# Nanobody designs against a Leptospira response regulator receiver domain protein

Target: MISSEAKILIVEDESIVAKDILSKLSDLGYDFVSIASTGNEALRKVYLDKPDLLLMDIMLSRGNYDGIETVQEILDKMDLPVIYLTAYADESTLLRSKPTRPYGYLLKPFQTKELQIAIEIALNKYGLDKKRKRERRNMSAILHGVKDLIKPSSEEAGI

Starting nanobody, numbered sequentially along the chain: QVQLQESGGGLVQAGGSLRLSCAASRSDVGFVTVNWYRQPPGMQRELVATIKLSDSTNYADSVKGRFTISRDRARNTVYLQMNSLKPEDTGVYYCNAFLWDEIEYRARKYWGQGTQVTVSS

Predicted starting complex, target first:
């Protein structure tokens, strides 16, 4: 089994729940975990700690932002995989969260194994998405290079 | 800034006992998960024992029944009691701990500097 070096940020306003998630991540071998209890703290910690994955309570009730608004503000500044944590899968809340393109959802309460699987899927999918983005950039660069080679040299001779 | 410090190593005859301690340099950090590793001479570091926040423990087969990892929450210290020591137990023993920082609201894994254990025949 490979110990994960991914930095994880938990955003959860209930300290008992946040501590339980921390304990589960410790059991799974994560080396760096931060906790924020508000959207404003999450924004600050994303900047300072530069996490690799965000575990976001979708229903944050304190501060200026709910969980979805917080994710939107974070994603405006950086590319980061997000797993939402929710007490129930209310359809209107899920629809509102979709534009943030999360990498998963976990229904609270969840077991350590469920957390492990969700994180592994999210990080693997995120890695694949980054690889695909690089391949598209590389192909675009090749195509522009080909266009330059085909261009007539008459522009250099013209006046 | 946090440092882990191991203590209690030394030279002991086979069949003897030692107790290693692992303490953090700050009192406002707490142990979550703690591992003891050892590195025998010329070999790779290997996991010896684990204690989780729940006080659940796990041991390498080579030390089961002889070593006991424990936590003293009042002293904020983790111990490795090593009994019935063998020459094969010789090596540098490292504390590796996931520490919760109450000021930064952050947990990180730290390594100690290591303490030498030498078991003579």
């Amino acid at each position: 089994m490979i110990s994960s070096e991914a930095k994880i940020l938990i955003v959860e306003d209930e300290s008992i729940v946040a501590k339980d998630i921390l304990s589960k991540l410790s059991d799974l071998g994560y080396d760096f975990v931060s906790i924020a209890s508000t959207g404003n703290e999450a924004l600050r910690k994303v900047y300072l700690d530069k996490p690799d994955l965000l575990l976001m309570d979708i229903m944050l009730s304190r501060g200026n932002y709910d969980g979805i608004e917080t994710v939107q503000e974070i994603l405006d500044k950086m590319d980061l995989p997000v797993i939402y944590l929710t007490a129930y899968a209310d359809e209107s809340t899920l629809l509102r969260s979709k534009p943030t393109r999360p990498y998963g959802y976990l229904l609270k309460p969840f077991q350590t194994k469920e957390l492990q699987i969700a994180i592994e899927i999210a990080l693997n999918k995120y890695g694949l998405d980054k690889k695909r983005k690089r391949e598209r950039r590389n192909m675009s660069a090749i195509l522009h290079g080909v266009k330059d080679l085909i261009k007539p040299s008459s522009e250099e001779a013209g006046i | 800034q946090v440092q882990l410090q191991e203590s209690g190593g030394g030279l002991v005859q086979a069949g003897g006992s030692l107790r290693l301690s692992c303490a953090a340099s700050r009192s406002d950090v707490g142990f979550v998960t703690v591992n003891w590793y050892r590195q025998p001479p010329g070999m790779q570091r290997e996991l010896v024992a684990t204690i989780k926040l729940s006080d659940s423990t796990n041991y390498a087969d080579s030390v089961k029944g002889r070593f006991t990892i424990s936590r003293d929450r009042a002293r904020n210290t983790v111990y490795l009691q090593m009994n019935s020591l063998k020459p094969e137990d010789t090596g540098v023993y490292y504390c590796n701990a996931f520490l919760w920082d109450e000021i930064e609201y952050r947990a990180r894994k730290y390594w100690g500097q290591g303490t030498q254990v030498t078991v003579s025949s």

All structures and binding effects described here are computed predictions rather than laboratory measurements.

1. The first design carries F98L and R106K, both in CDR3, and its predicted binding is far weaker than that of the starting incumbent. Binder F98 rests against target L22, S26, Y30, D31 and V33, while binder R106 lies on target F32 and forms a salt bridge with target D49. The variant has no reliable pose. Leucine may underfill the ring's space, or lysine may substitute poorly for arginine's flat, charged tip.

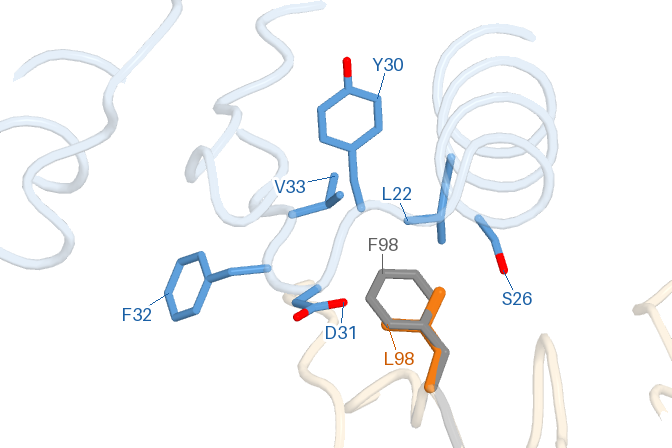
F98L laid onto the earlier pose near target L22, S26 and V33, with the old side chain gray, the new one orange and target residues blue. In every panel, a dashed line is a polar contact in that particular model; the description keeps to bonds found in a majority of the models.

2. Against the incumbent, the design with K52I, F98V and R108H loses heavily on predicted affinity. It removes the F98 ring, the CDR2 lysine beside target D27 and the CDR3 arginine lying on target F32. No dependable placement emerges, and the loss cannot be assigned to one mutation.

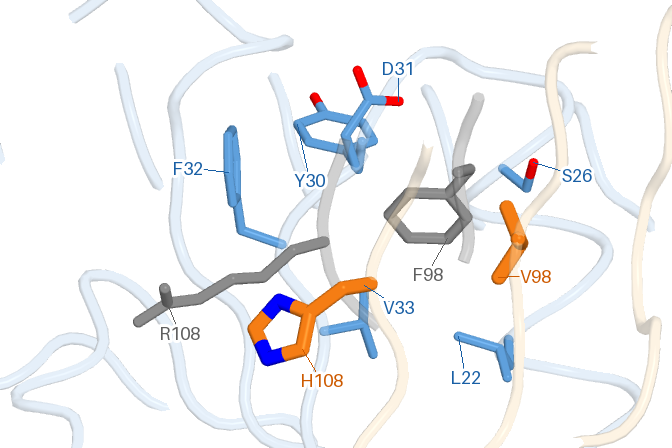
F98V and R108H near target L22, D31, F32 and V33.

3. The predicted affinity of the V32I and A107E design comes out far behind the incumbent's. Binder V32, in CDR1, only grazes target S26, whereas binder A107 pairs its backbone with target strand residue V33. The new pose is uncertain. A long, charged side chain may fit badly beside that pairing, although V32I could also contribute.

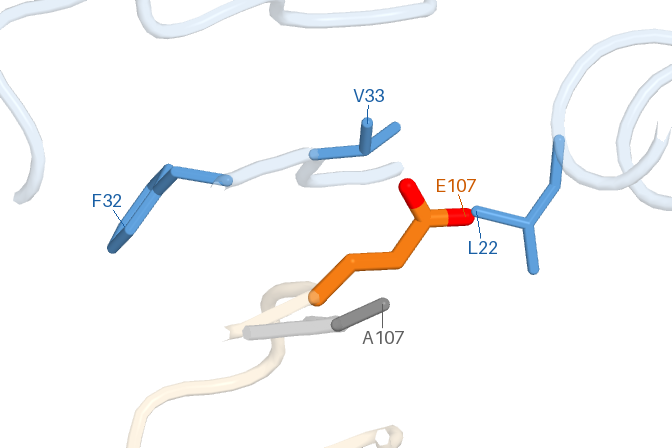
A107E laid onto the earlier pose near target L22, F32 and V33.

4. In simulations, the W100L design is predicted to bind more favorably than the incumbent, and it takes the incumbent's place. The CDR3 tryptophan touches target L22 and I35; leucine keeps only L22. Binder Y105 also loses a backbone hydrogen bond to target K45. In exchange, binder K52 and E102 form salt bridges with target D27 and K19, and binder L53 meets target S23. The smaller side chain plausibly lets the loops settle against the target helix.

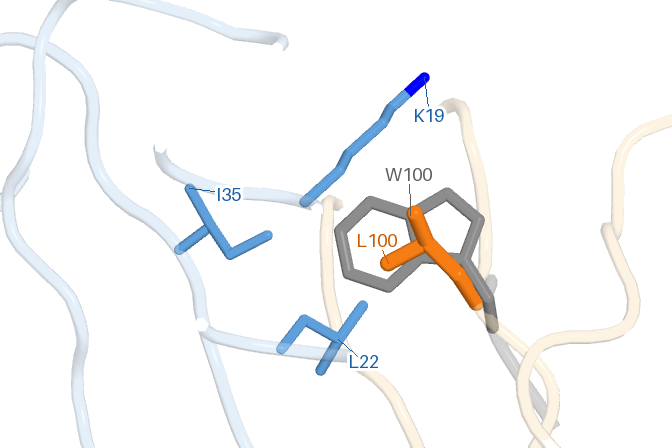
W100L near target K19, L22 and I35.

5. R106N with K109E is predicted to make the binder far less potent at binding than the incumbent. Binder R106 and K109 form salt bridges with target D49 and D31, respectively. Asparagine removes one positive charge and glutamate reverses the other, which probably suits these acidic partners poorly. The design yields no trustworthy pose.

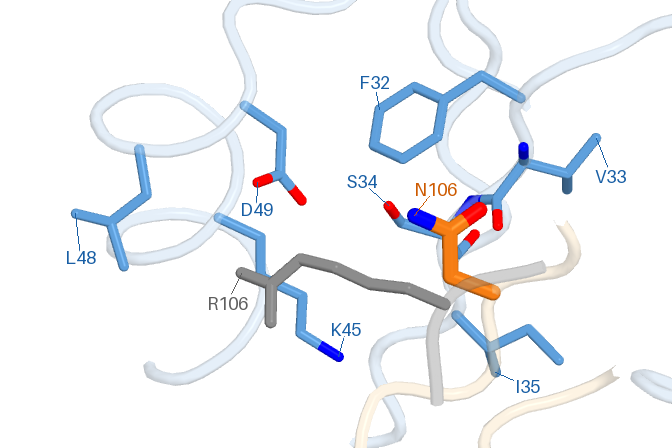
R106N laid onto the earlier pose near target F32, K45 and D49.

6. With R106Y and R108E, the binder's predicted hold is much looser than the incumbent's. Both new side chains still lie on target F32, and binder Y105 regains its bond to target K45, but the salt bridge to target D49 is gone. Relieving R106 of its like-charged neighbor, target R44, does not compensate. Charge seems to matter here beyond packing, though the two mutations are not separated.

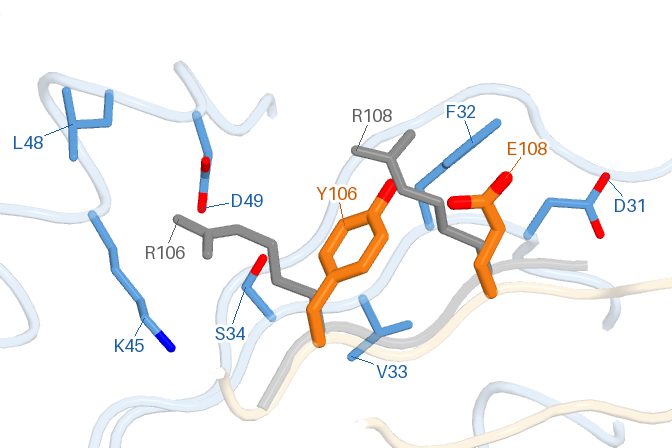
R106Y and R108E near target D31, F32 and D49.

7. The N58E design has predicted binding on par with the incumbent's and is not kept. Neither side chain at this CDR2 position makes lasting contact with the target, consistent with the tie. Binder R106 slips off target F32 at no evident cost.

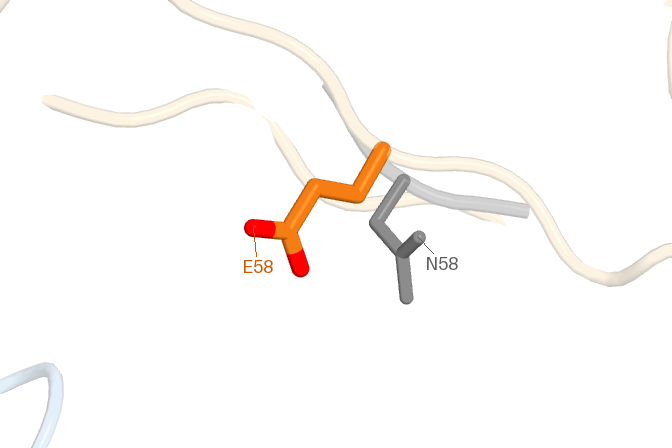
N58E, with no target residue close enough to be drawn.

8. The design with Y105Q and K109R wins on predicted affinity and becomes the incumbent. Binder Q105 keeps tyrosine's packing and backbone pairing with target I35 and restores the backbone bond to target K45. Binder R109 keeps lysine's salt bridge and backbone pairing with target D31 and adds a hydrogen bond to target S26. Binder R108 gains a bond to the backbone of target V33, while binder R106 leaves target F32. The added hydrogen bonds may explain the gain, which belongs to the pair.

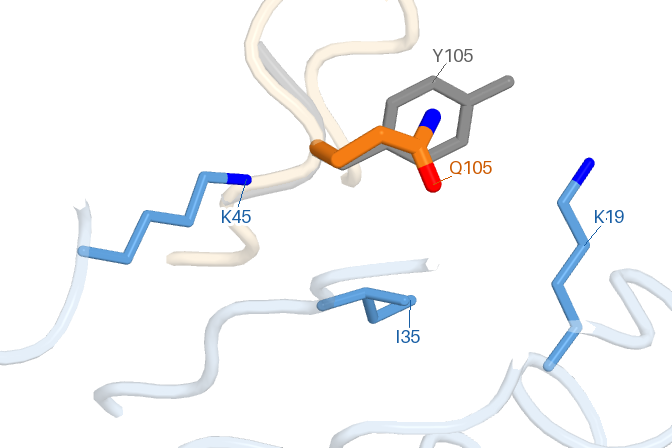
Y105Q near target K19, I35 and K45.

9. The predicted affinity of the design with F98W, L100M and R106P falls far behind the incumbent's. These mutations enlarge the ring against target L22 and V33, alter the packing on target K19 and L22, and remove the bridge to target D49. Proline may also distort the backbone-paired stretch of CDR3. With no credible pose, the cause stays open.

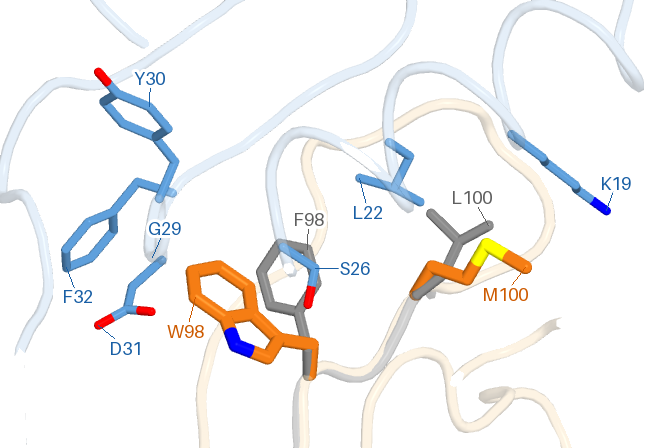
F98W and L100M laid onto the earlier pose near target K19, L22 and S26.

10. In simulations, the R109Q design is predicted to bind less favorably than the incumbent. Glutamine retains the backbone pairing with target D31 but loses the packing and salt bridge there, plus the bond to target S26. Binder R108 releases target V33, and a new bond from binder T33 to target D27 does not compensate. In this pose, position 109 appears to benefit from a long, positive side chain.

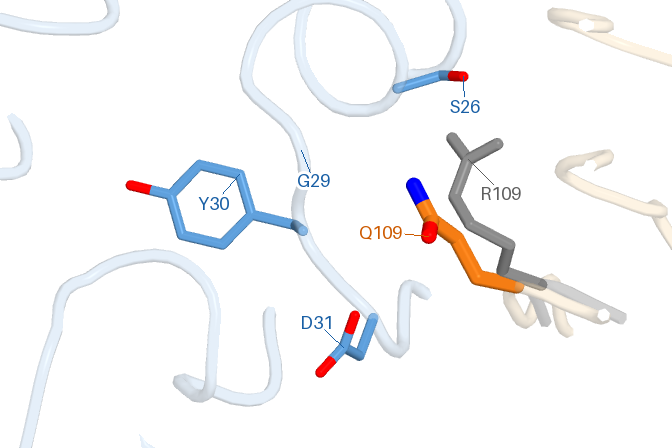
R109Q near target S26, Y30 and D31.

11. F98W alone is predicted to make the binder less potent at binding than the incumbent. Tryptophan keeps target S26, reaches target G29 and bonds to the backbone of target Y30, but gives up target L22, D31 and V33. The bond from binder R108 to target V33 also disappears. The larger ring seems unable to occupy phenylalanine's partly hydrophobic seat.

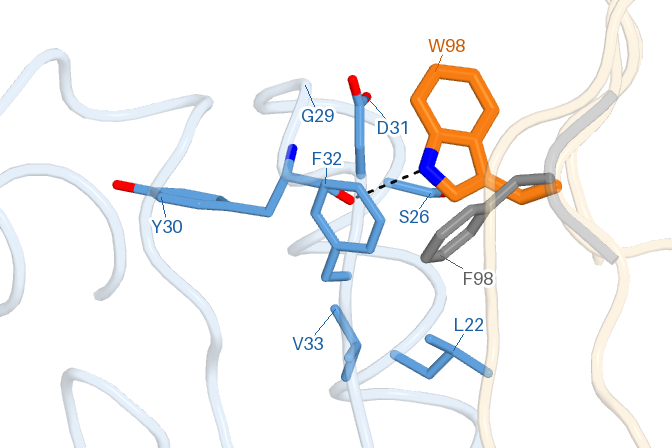
F98W near target L22, S26, G29 and Y30.

12. With V32T, the predicted hold is looser than the incumbent's. Binder V32 now sits against target L22 and S23, whereas threonine only brushes target S26, and binder R108 again loses target V33. The two side chains are similar in shape, so a hydroxyl replacing a methyl beside the target's leucine is the likely problem.

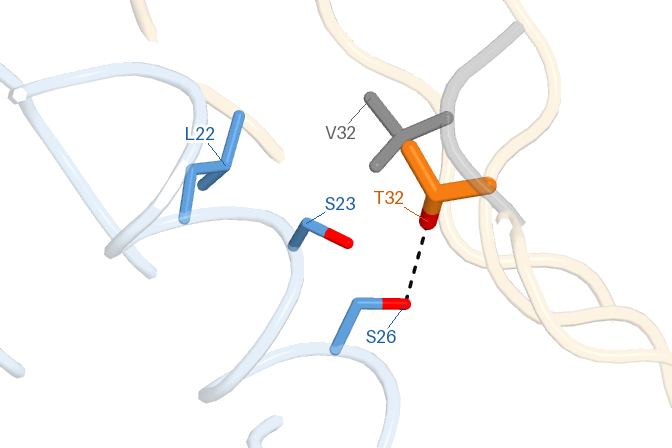
V32T near target L22, S23 and S26.

13. The design with F98M and A107T has stronger predicted binding than the incumbent and takes over, with a shifted pose. Binder M98 lies on target D31 and F32, leaving target L22, S26 and V33. Binder T107 loses alanine's contact with target L22 but keeps the pairing with target V33 and adds hydrogen bonds to the backbones of target D31 and V33. A short hydroxyl side chain seems well suited to this strand edge, though neither mutation is tested alone. Binder T33, K52 and L53 gain contacts with target D31, S26 and L22, respectively, while binder L100, Q105 and R108 lose theirs with target L22, K45 and F32.

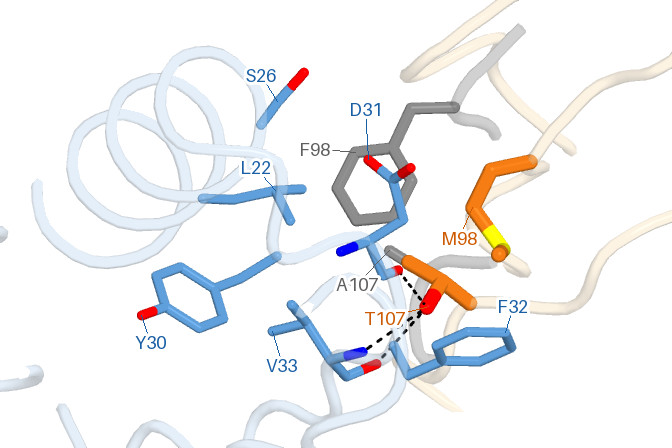
F98M and A107T near target L22, D31, F32 and V33.

14. The design with N58E, M98F and R109Q wins on predicted affinity and becomes the incumbent. Binder E58 now reaches target M1, the restored F98 covers target D31 and F32 as methionine does, and binder K52 gains packing on target S26. After the shift, binder R109 only skims target D31 and F32, so glutamine, which just grazes target F32, has no salt bridge to forfeit. That may explain why a previously costly mutation is tolerated. Keeping the lead without methionine also suggests that T107 matters in this pose, but none of the three mutations can be credited separately.

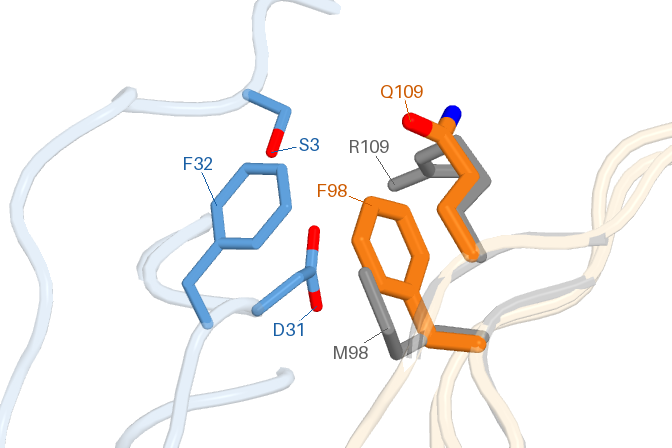
M98F and R109Q near target S3, D31 and F32.

15. The predicted affinity of the L100M and T107R design comes out far behind the incumbent's. Binder L100 rests on target K19, and binder T107 bonds to the backbones of target D31 and V33. No convincing pose remains. As with A107E, a long, charged residue may crowd the strand pairing, but L100M also appears in an earlier large loss and could share the blame.

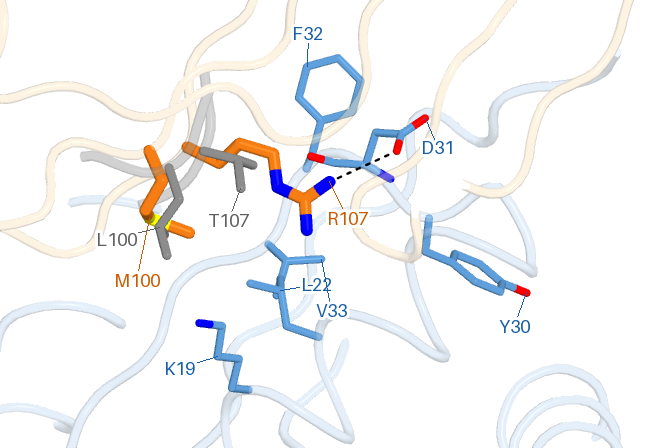
T107R and L100M near target K19, D31 and V33.

The best design overall is design 14, with N58E, W100L, Y105Q, A107T and K109Q relative to the start. Its predicted binding is far stronger than the starting nanobody's, and its modelled interface is confident.

Final sequence: QVQLQESGGGLVQAGGSLRLSCAASRSDVGFVTVNWYRQPPGMQRELVATIKLSDSTEYADSVKGRFTISRDRARNTVYLQMNSLKPEDTGVYYCNAFLLDEIEQRTRQYWGQGTQVTVSS

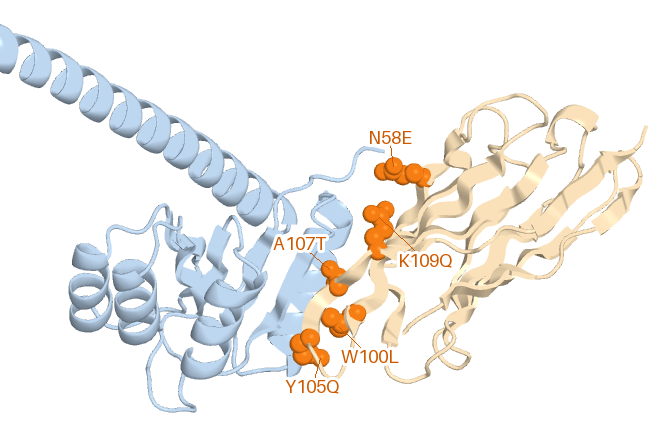
The final complex, with the target pale blue, the binder pale orange and side chains that differ from the start as orange spheres.

The predictions favor a CDR3 that pairs with the target's strand, through binder Q105 at target I35 and a small residue at binder 107, threonine in the best design, at target V33. They favor a positive R106 facing target D49 and phenylalanine at binder 98 beside target D31 and F32. Along the target helix, they favor nonpolar V32 and L53 at target L22, and leucine over tryptophan at binder 100. Binder E102 complements target K19, while binder T33, K52 and S54 supply polar contacts around target S26 and D27. Positive charge at binder 109 appears useful only when the pose lets it reach target D31.

The predictions disfavor tryptophan at binder 98 and threonine at binder 32. On evidence from combined mutations only, they also argue against replacing R106, putting leucine or valine at 98, or placing long, charged side chains at 107.